Minibinder replacements against the Mesoplasma citrate lyase acyl carrier protein

The starting design is a helical minibinder of 69 residues that rests its second and third helices against the citrate lyase acyl carrier protein from Mesoplasma. None of the binders here has been made or assayed, and all structures and binding effects are computed.

Target sequence: MKITKKAMAGSVESGDILVTLEPSTTDKLDIVLTSTFDKQYHKNILDVAEQQLAALNITSGKVILNDQGALPGAIRARIITAVDRMGDAQ

Starting design: MTKEELLKEIEERLEIVKDFPEYPMYKMQFEIVMSMYNNLNGDPDKERETKIHAKVLLMMLEEFIEENQ

A model of the two together, with the target as the first chain:
Amino acid sequence: MKITKKAMAGSVESGDILVTLEPSTTDKLDIVLTSTFDKQYHKNILDVAEQQLAALNITSGKVILNDQGALPGAIRARIITAVDRMGDAQ
Amino acid sequence: MTKEELLKEIEERLEIVKDFPEYPMYKMQFEIVMSMYNNLNGDPDKERETKIHAKVLLMMLEEFIEENQ
């Protein structure tokens, strides 16, 4: 499935993550991460996000993650919610 | 699953994992889920989001328990 519409879930509050989905002109899945954690932990956040996007069959588009210390469950849940909202908006 | 069923399933699994080093993380995620349920204010979109958080936590607990059997 491609990201076809802009959708958002979550917030930039402490302990949360803001997930933004944007359409892209490429056939690639592009994940951009900003986090308050150090750079070595960024791979852990990206791995959780990639696994959840793969589980949802997202193959292309731009996913912008603005993490303020989210736990893995919050990362997964916000991604699911954003994708659900993309489908609802049509 | 209803809210009550989800929370019961989570609590049972939290008890199973309470002696693991990972327990504080799962407990904190559960506390976040409970806080979200306490702040629904009758908003169906918040309820939908909160159920997603609860289902994710349950799935993560189930996977952890299976991996550590």

The binder's second helix meets the beginning of a target helix and the loop leading into it. Binder Met25 lies against target Pro72, while binder Met28 and Gln29 lie against target Leu71, and Gln29 also hydrogen-bonds to the backbone of target Gly73. The binder's third helix follows the target helix, with Ile52, His53, Val56 and Met60 covering the stretch from target Pro72 to Thr81. Binder Arg48 and Glu49 pair with charged target residues farther along. Each round alters the working design, meaning the best one so far, and is judged against it. All replacements are in the binder.

The first round makes p.Arg48Met in the third helix, where the arginine forms salt bridges with target Asp84 and Asp88. The predicted binding call is much weakened, and the starting design stays. The variant cannot be placed on the target with confidence. Methionine is long and flexible but uncharged, so the likely cause is the loss of a positive partner for the aspartates.

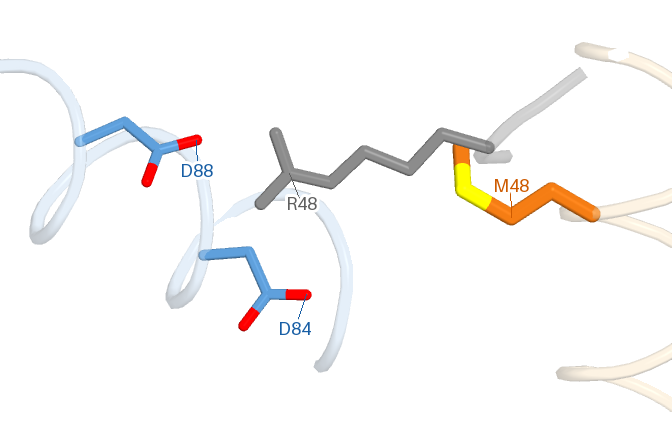
Close-up of p.Arg48Met with target Asp84 and Asp88, showing the old side chain in gray, the new one in orange and the target's residues in blue. In every panel, a dashed line is a polar contact in that particular model; the text counts only contacts that most of the models share.

Round 2 makes p.Ile32Asn in the second helix, where the isoleucine only grazes target Leu71. The replacement is likely beneficial for binding and is carried forward. Asparagine grazes Leu71 too, so the contacts do not explain the gain.

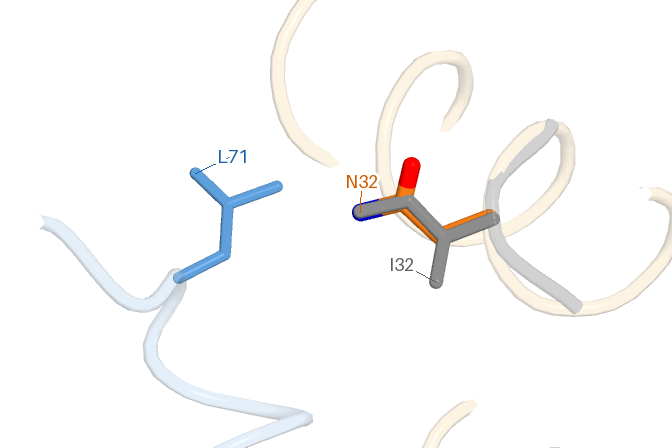
Close-up of p.Ile32Asn with target Leu71.

Round 3 makes p.Gln29Val, replacing the glutamine that rests on target Leu71 and hydrogen-bonds to the Gly73 backbone. Swapping in valine is expected to leave a far weaker binder, and it is dropped. Valine touches target Pro72 instead, and binder Asn32 settles against Leu71. A short hydrocarbon side chain cannot supply the backbone hydrogen bond, which probably matters more than the new packing.

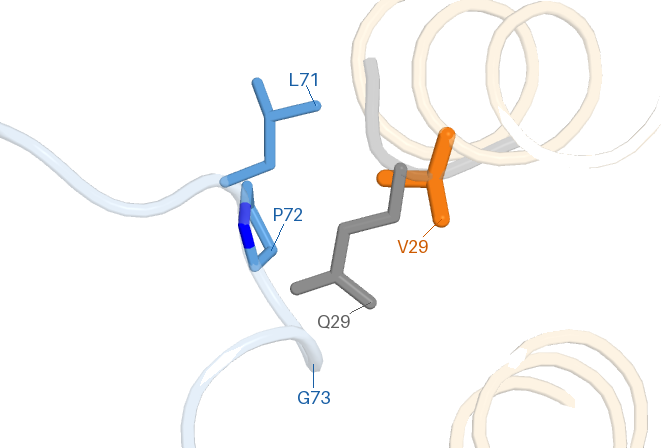
Close-up of p.Gln29Val with target Leu71, Pro72 and Gly73.

Round 4 combines p.Val33Ile in the second helix with p.Met59Glu in the third. Val33 has no persistent contact with the target, and Met59 only brushes target Arg76. Predicted binding improves, and both replacements enter the working design. Neither new residue keeps a contact with the target, so the gain has no evident explanation at the interface and cannot be assigned to either one.

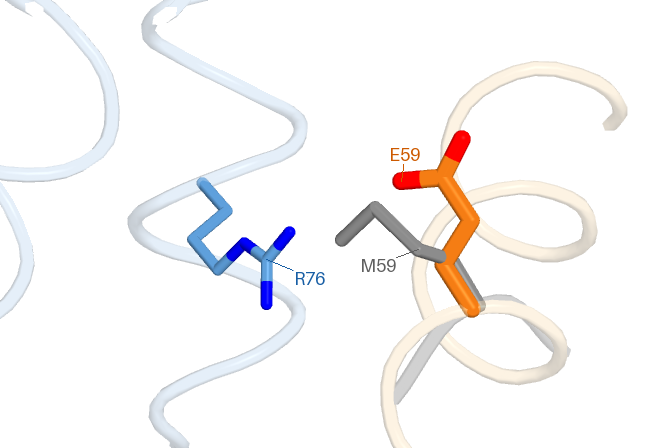
Close-up of p.Met59Glu with target Arg76.

Round 5 pairs p.Gln29Ile with p.Asp45Trp. Gln29 still holds target Leu71 and the Gly73 backbone, while Asp45, in the third helix, has no regular partner on the target. The pair is likely very detrimental to binding and is not kept. Isoleucine lies against Gly73 without a hydrogen bond, and tryptophan finds no partner. Binder Met28, His53 and Met60 also lose their packing against target Leu71, Ala74 and Arg76, respectively. The result fits a need for a polar group at position 29, although the tryptophan may share the blame.

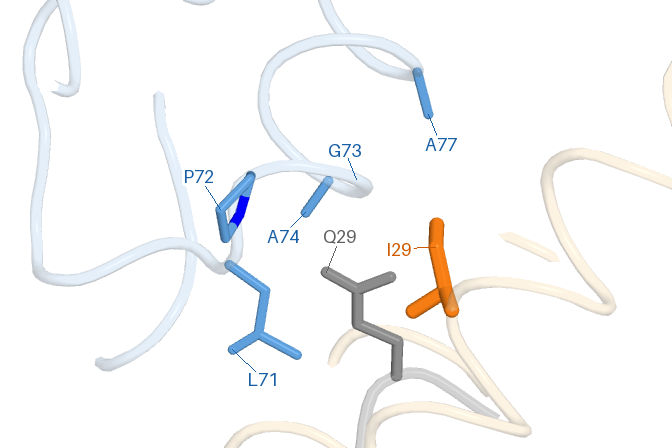
Close-up of p.Gln29Ile with target Leu71, Pro72, Gly73, Ala74 and Ala77.

Round 6 makes p.Glu49Gln in the third helix. The glutamate forms salt bridges with target Arg78 and Arg85 and leans on Thr81. Swapping in glutamine is predicted to give a much weaker binder, so the glutamate stays. Glutamine keeps the Thr81 contact and hydrogen-bonds to Arg85, but the salt bridges are gone. Binder Ile52 gains contact with Thr81, while Met25, His53 and Met60 lose packing against target Pro72, Arg78 and Arg76, respectively. Since the two side chains are almost the same size, the missing negative charge is the likely cause.

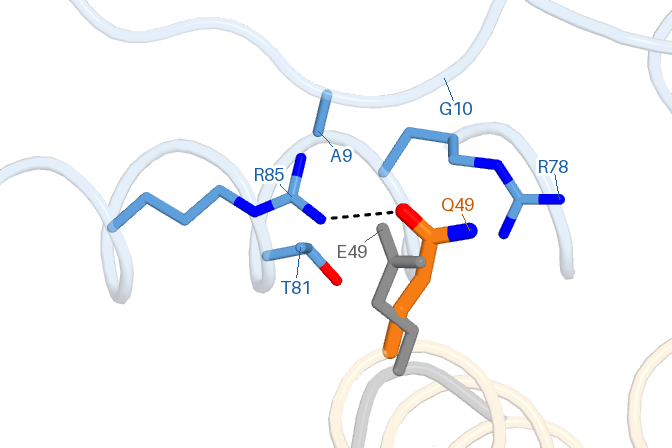
Close-up of p.Glu49Gln with target Ala9, Gly10, Arg78, Thr81 and Arg85.

Round 7 makes p.Asp45Arg, reversing the charge of a residue with no lasting target contact. The predicted binding call is about unchanged, and the working design keeps its aspartate. The new arginine comes close to target Arg85. Like charges repel, but a flexible side chain at the edge of an interface may be shielded enough by water to cost little.

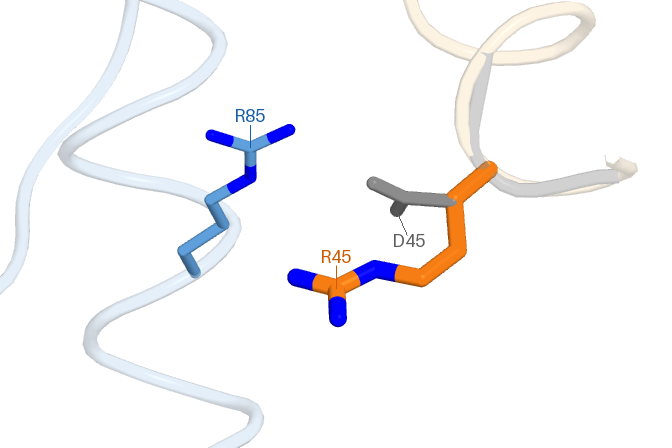
Close-up of p.Asp45Arg with target Arg85.

Round 8 makes p.Ile52His in the third helix, where the isoleucine sits against target Ala77 and Ile80. The replacement is likely to harm binding severely and is discarded. The binder shifts on the target, and the histidine ends up against target Ser14. Binder Gln29 gains packing against Gly73, but Glu49, His53 and Val56 lose theirs against target Thr81, Arg78 and Gly73, respectively. A flat, polar ring probably suits this nonpolar patch poorly and displaces the helix.

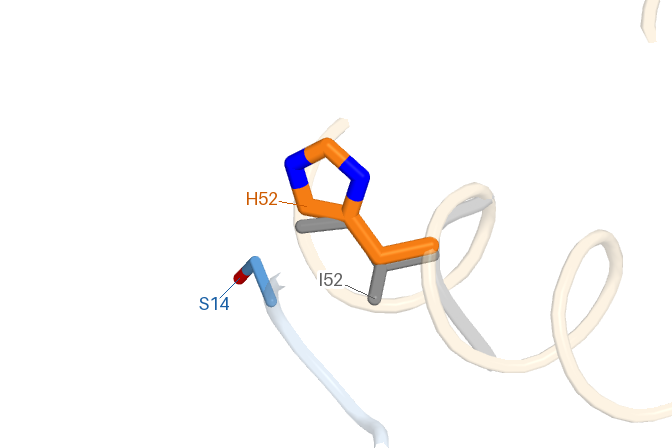
Close-up of p.Ile52His with target Ser14, with the old binder laid onto the new pose.

Round 9 makes p.Glu59Phe, at a glutamate that has no sustained contact with the target. Swapping in phenylalanine is expected to leave a weaker binder, and Glu59 remains. The ring does not engage the target either, so the contacts do not account for the loss. An exposed position may simply suit a charged side chain better than an aromatic one.

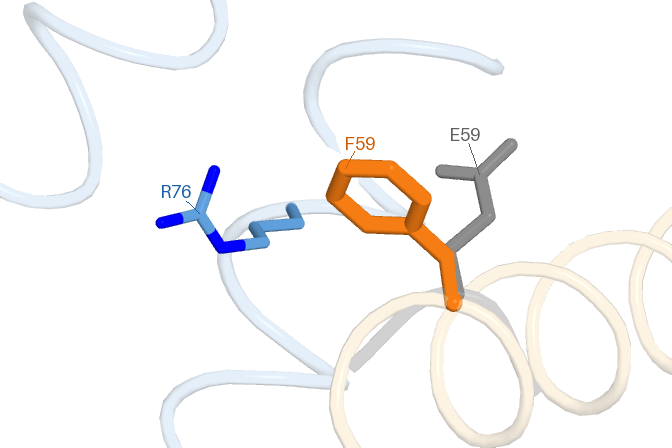
Close-up of p.Glu59Phe with target Arg76.

Round 10 makes p.Val56Ala in the third helix, where the valine nestles against target Gly73, Arg76 and Ala77. Predicted binding is greatly weakened, and the valine is retained. No reliable placement emerges for the variant. Glycine and alanine leave a low spot on the target helix, and a lone methyl group is probably too small to fill it.

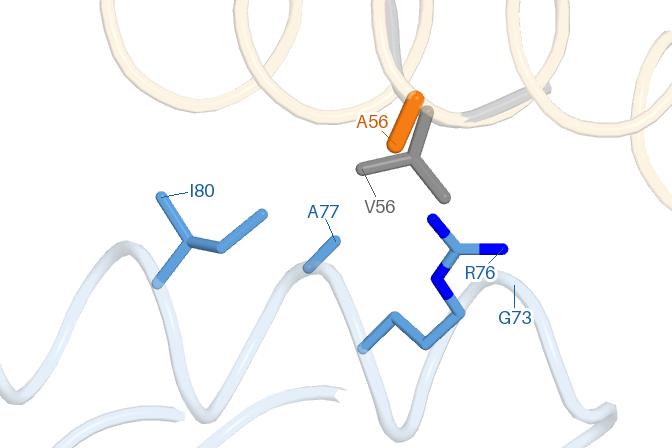
Close-up of p.Val56Ala with target Gly73, Arg76, Ala77 and Ile80, with the variant laid onto the earlier design's pose.

Round 11 combines p.Glu49Asp and p.Glu59Tyr. Glu49 bridges target Arg78 and Arg85 and rests on Thr81, while Glu59 stays clear of the target. Together they are likely very detrimental to binding, and neither is kept. Aspartate still pairs with Arg78 and hydrogen-bonds to Thr81 but no longer reaches Arg85, and tyrosine holds no contact. This suggests that position 49 needs length as well as charge, though an aromatic residue at 59 was already unfavorable on its own and may contribute.

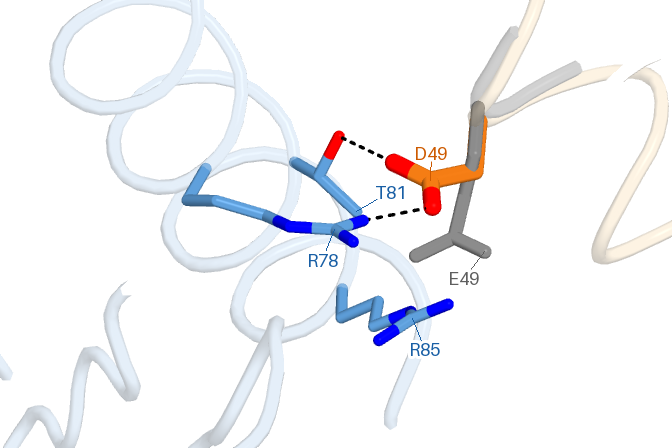
Close-up of p.Glu49Asp with target Arg78, Thr81 and Arg85.

Round 12 makes p.Glu59Ser and p.Met60Leu. Glu59 has no partner on the target, whereas Met60 lies across target Pro72, Gly73 and Arg76. Swapping in the pair is predicted to leave a far weaker binder, and the working design stands. Serine stays off the target, and leucine only skims Gly73 and Arg76. The shorter, branched leucine may be unable to follow this surface as methionine does, but its effect is not separated from the serine's.

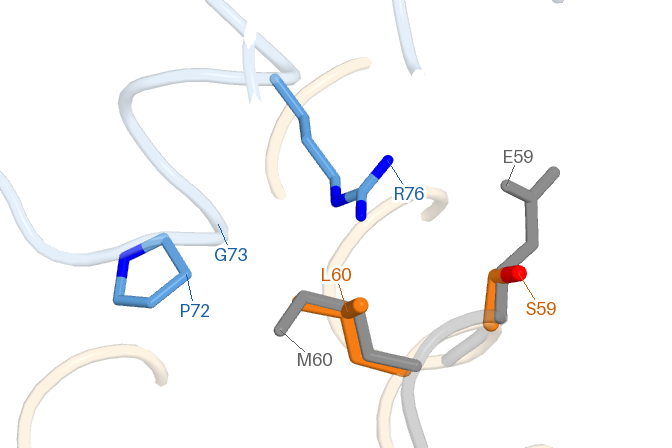
Close-up of p.Met60Leu and p.Glu59Ser with target Pro72, Gly73 and Arg76.

Round 13 makes p.His53Gln in the third helix. The histidine lies against target Ala74, Ala77 and Arg78 and hydrogen-bonds to Arg78. The predicted binding call is much weakened, so the histidine stays. Glutamine keeps the alanine contacts but loses Arg78, and binder Glu49 no longer rests on target Thr81. The histidine ring seems to offer a combination of shape and hydrogen bonding that a flexible amide does not reproduce.

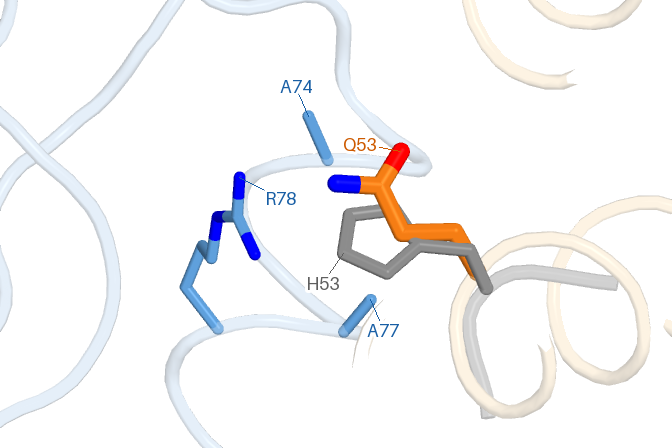
Close-up of p.His53Gln with target Ala74, Ala77 and Arg78.

Round 14 makes p.Met25Leu in the second helix, where the methionine rests on target Pro72. The replacement is likely detrimental to binding and is set aside. Leucine makes only glancing contact with target Leu71 and Pro72. Both side chains are nonpolar, so the difference probably lies in methionine's reach and flexibility.

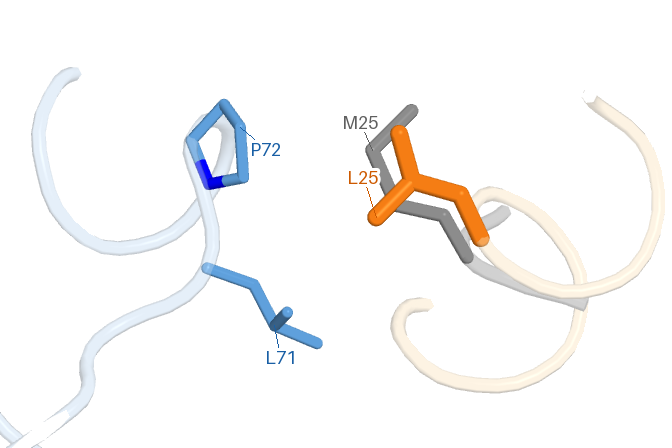
Close-up of p.Met25Leu with target Leu71 and Pro72.

Round 15 makes p.Glu63Asp, late in the third helix, where the glutamate just brushes target Arg76. Swapping in aspartate is expected to leave about as good a binder, and the working design is unchanged. The shorter side chain loses that light contact, which apparently contributes little.

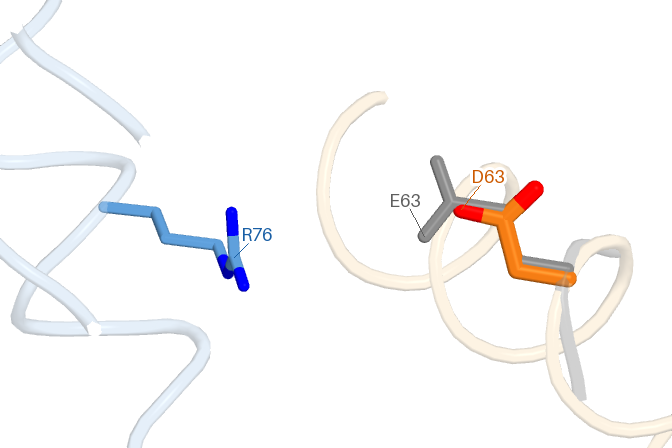
Close-up of p.Glu63Asp with target Arg76.

Round 16 makes p.Gln29Glu, again at the glutamine that touches target Leu71 and hydrogen-bonds to the Gly73 backbone. Predicted binding improves, and the replacement is carried forward. Glutamate lies against Leu71 and Gly73 and hydrogen-bonds to the backbone of both Gly73 and Ala74. The first turn of a helix exposes backbone NH groups and carries a partial positive charge, so a carboxylate probably caps it well, as valine and isoleucine cannot. Elsewhere, binder Met36 meets target Arg78, the backbone of binder Asp45 hydrogen-bonds to target Arg85, and binder Glu49 hydrogen-bonds to the backbone of target Gly10. Binder His53 and Met60 give up packing against target Arg78 and Arg76, respectively.

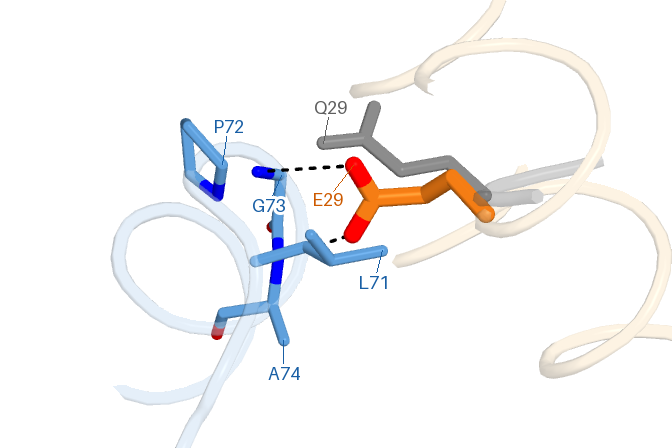
Close-up of p.Gln29Glu with target Leu71, Pro72, Gly73 and Ala74.

Round 17 combines p.Glu49Trp and p.His53Tyr. Glu49 now bridges target Arg78 and Arg85, touches Thr81 and hydrogen-bonds to the Gly10 backbone, despite lying near the like-charged Asp16. His53 rests on target Ala74 and Ala77 and hydrogen-bonds to Arg78 and the Ala74 backbone. The pair is likely to damage binding heavily and is not adopted. Tryptophan lies against Arg78 and Thr81, and tyrosine against Gly73, Ala74 and Ala77, but the old salt bridges and hydrogen bonds at these positions vanish. Binder Glu29 loses its packing against Gly73 and Met36 against Arg78. Binder Asp45 trades its backbone bond to Arg85 for a salt bridge, and Met60 regains target Arg76. Aromatic bulk seems a poor substitute for the polar network, though neither replacement can be blamed alone.

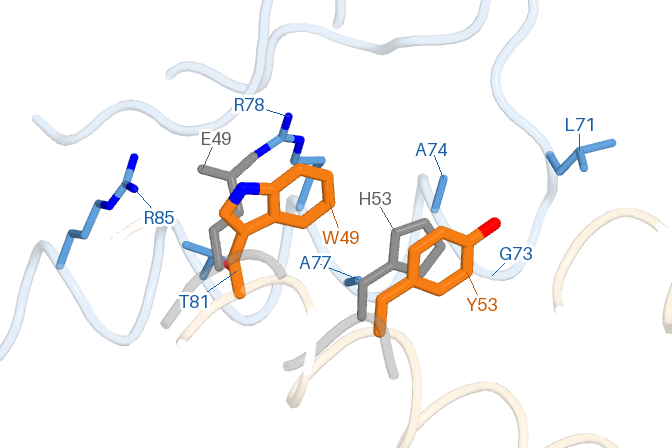
Close-up of p.Glu49Trp and p.His53Tyr with target Leu71, Gly73, Ala74, Ala77, Arg78, Thr81 and Arg85.

The best design overall is the one from round 16, carrying p.Gln29Glu, p.Ile32Asn, p.Val33Ile and p.Met59Glu. It is predicted to bind far better than the starting design, and its interface is modelled with confidence.

Final design: MTKEELLKEIEERLEIVKDFPEYPMYKMEFENIMSMYNNLNGDPDKERETKIHAKVLLEMLEEFIEENQ

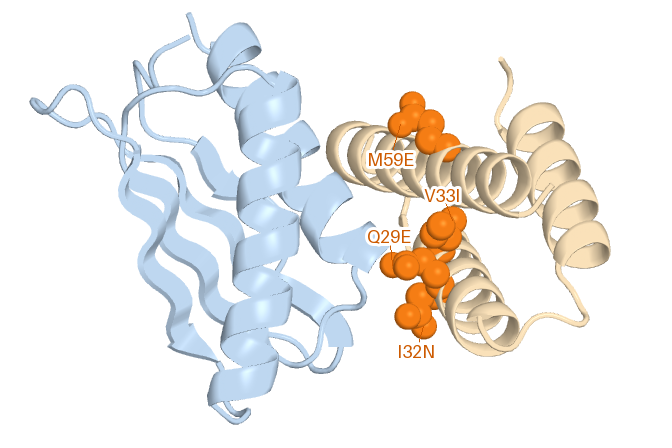
The whole final complex, with the target in pale blue, the binder in pale orange and the side chains that differ from the start as orange spheres.

Against this target, the predictions favor a close nonpolar fit along the target helix with matched charges at either end. At the start of that helix, they favor glutamate at binder position 29 to meet the backbone of target Gly73 and Ala74. At the far end, they favor arginine at 48 facing target Asp84 and glutamate at 49 spanning target Arg78 and Arg85. In between, binder Ile52 and Val56 supply branched nonpolar side chains around target Ala77, and His53 adds a ring that also hydrogen-bonds. Methionine is preferred to leucine at binder position 25 and, less certainly, at 60. Binder Asn32, Ile33 and Glu59 come with predicted gains that the contacts leave unexplained, while arginine at 45 and aspartate at 63 make little difference. The predictions argue against removing the charge at 48 or 49, putting a branched hydrocarbon at 29, placing a polar ring at 52, shrinking the side chain at 56 or exposing an aromatic residue at 59.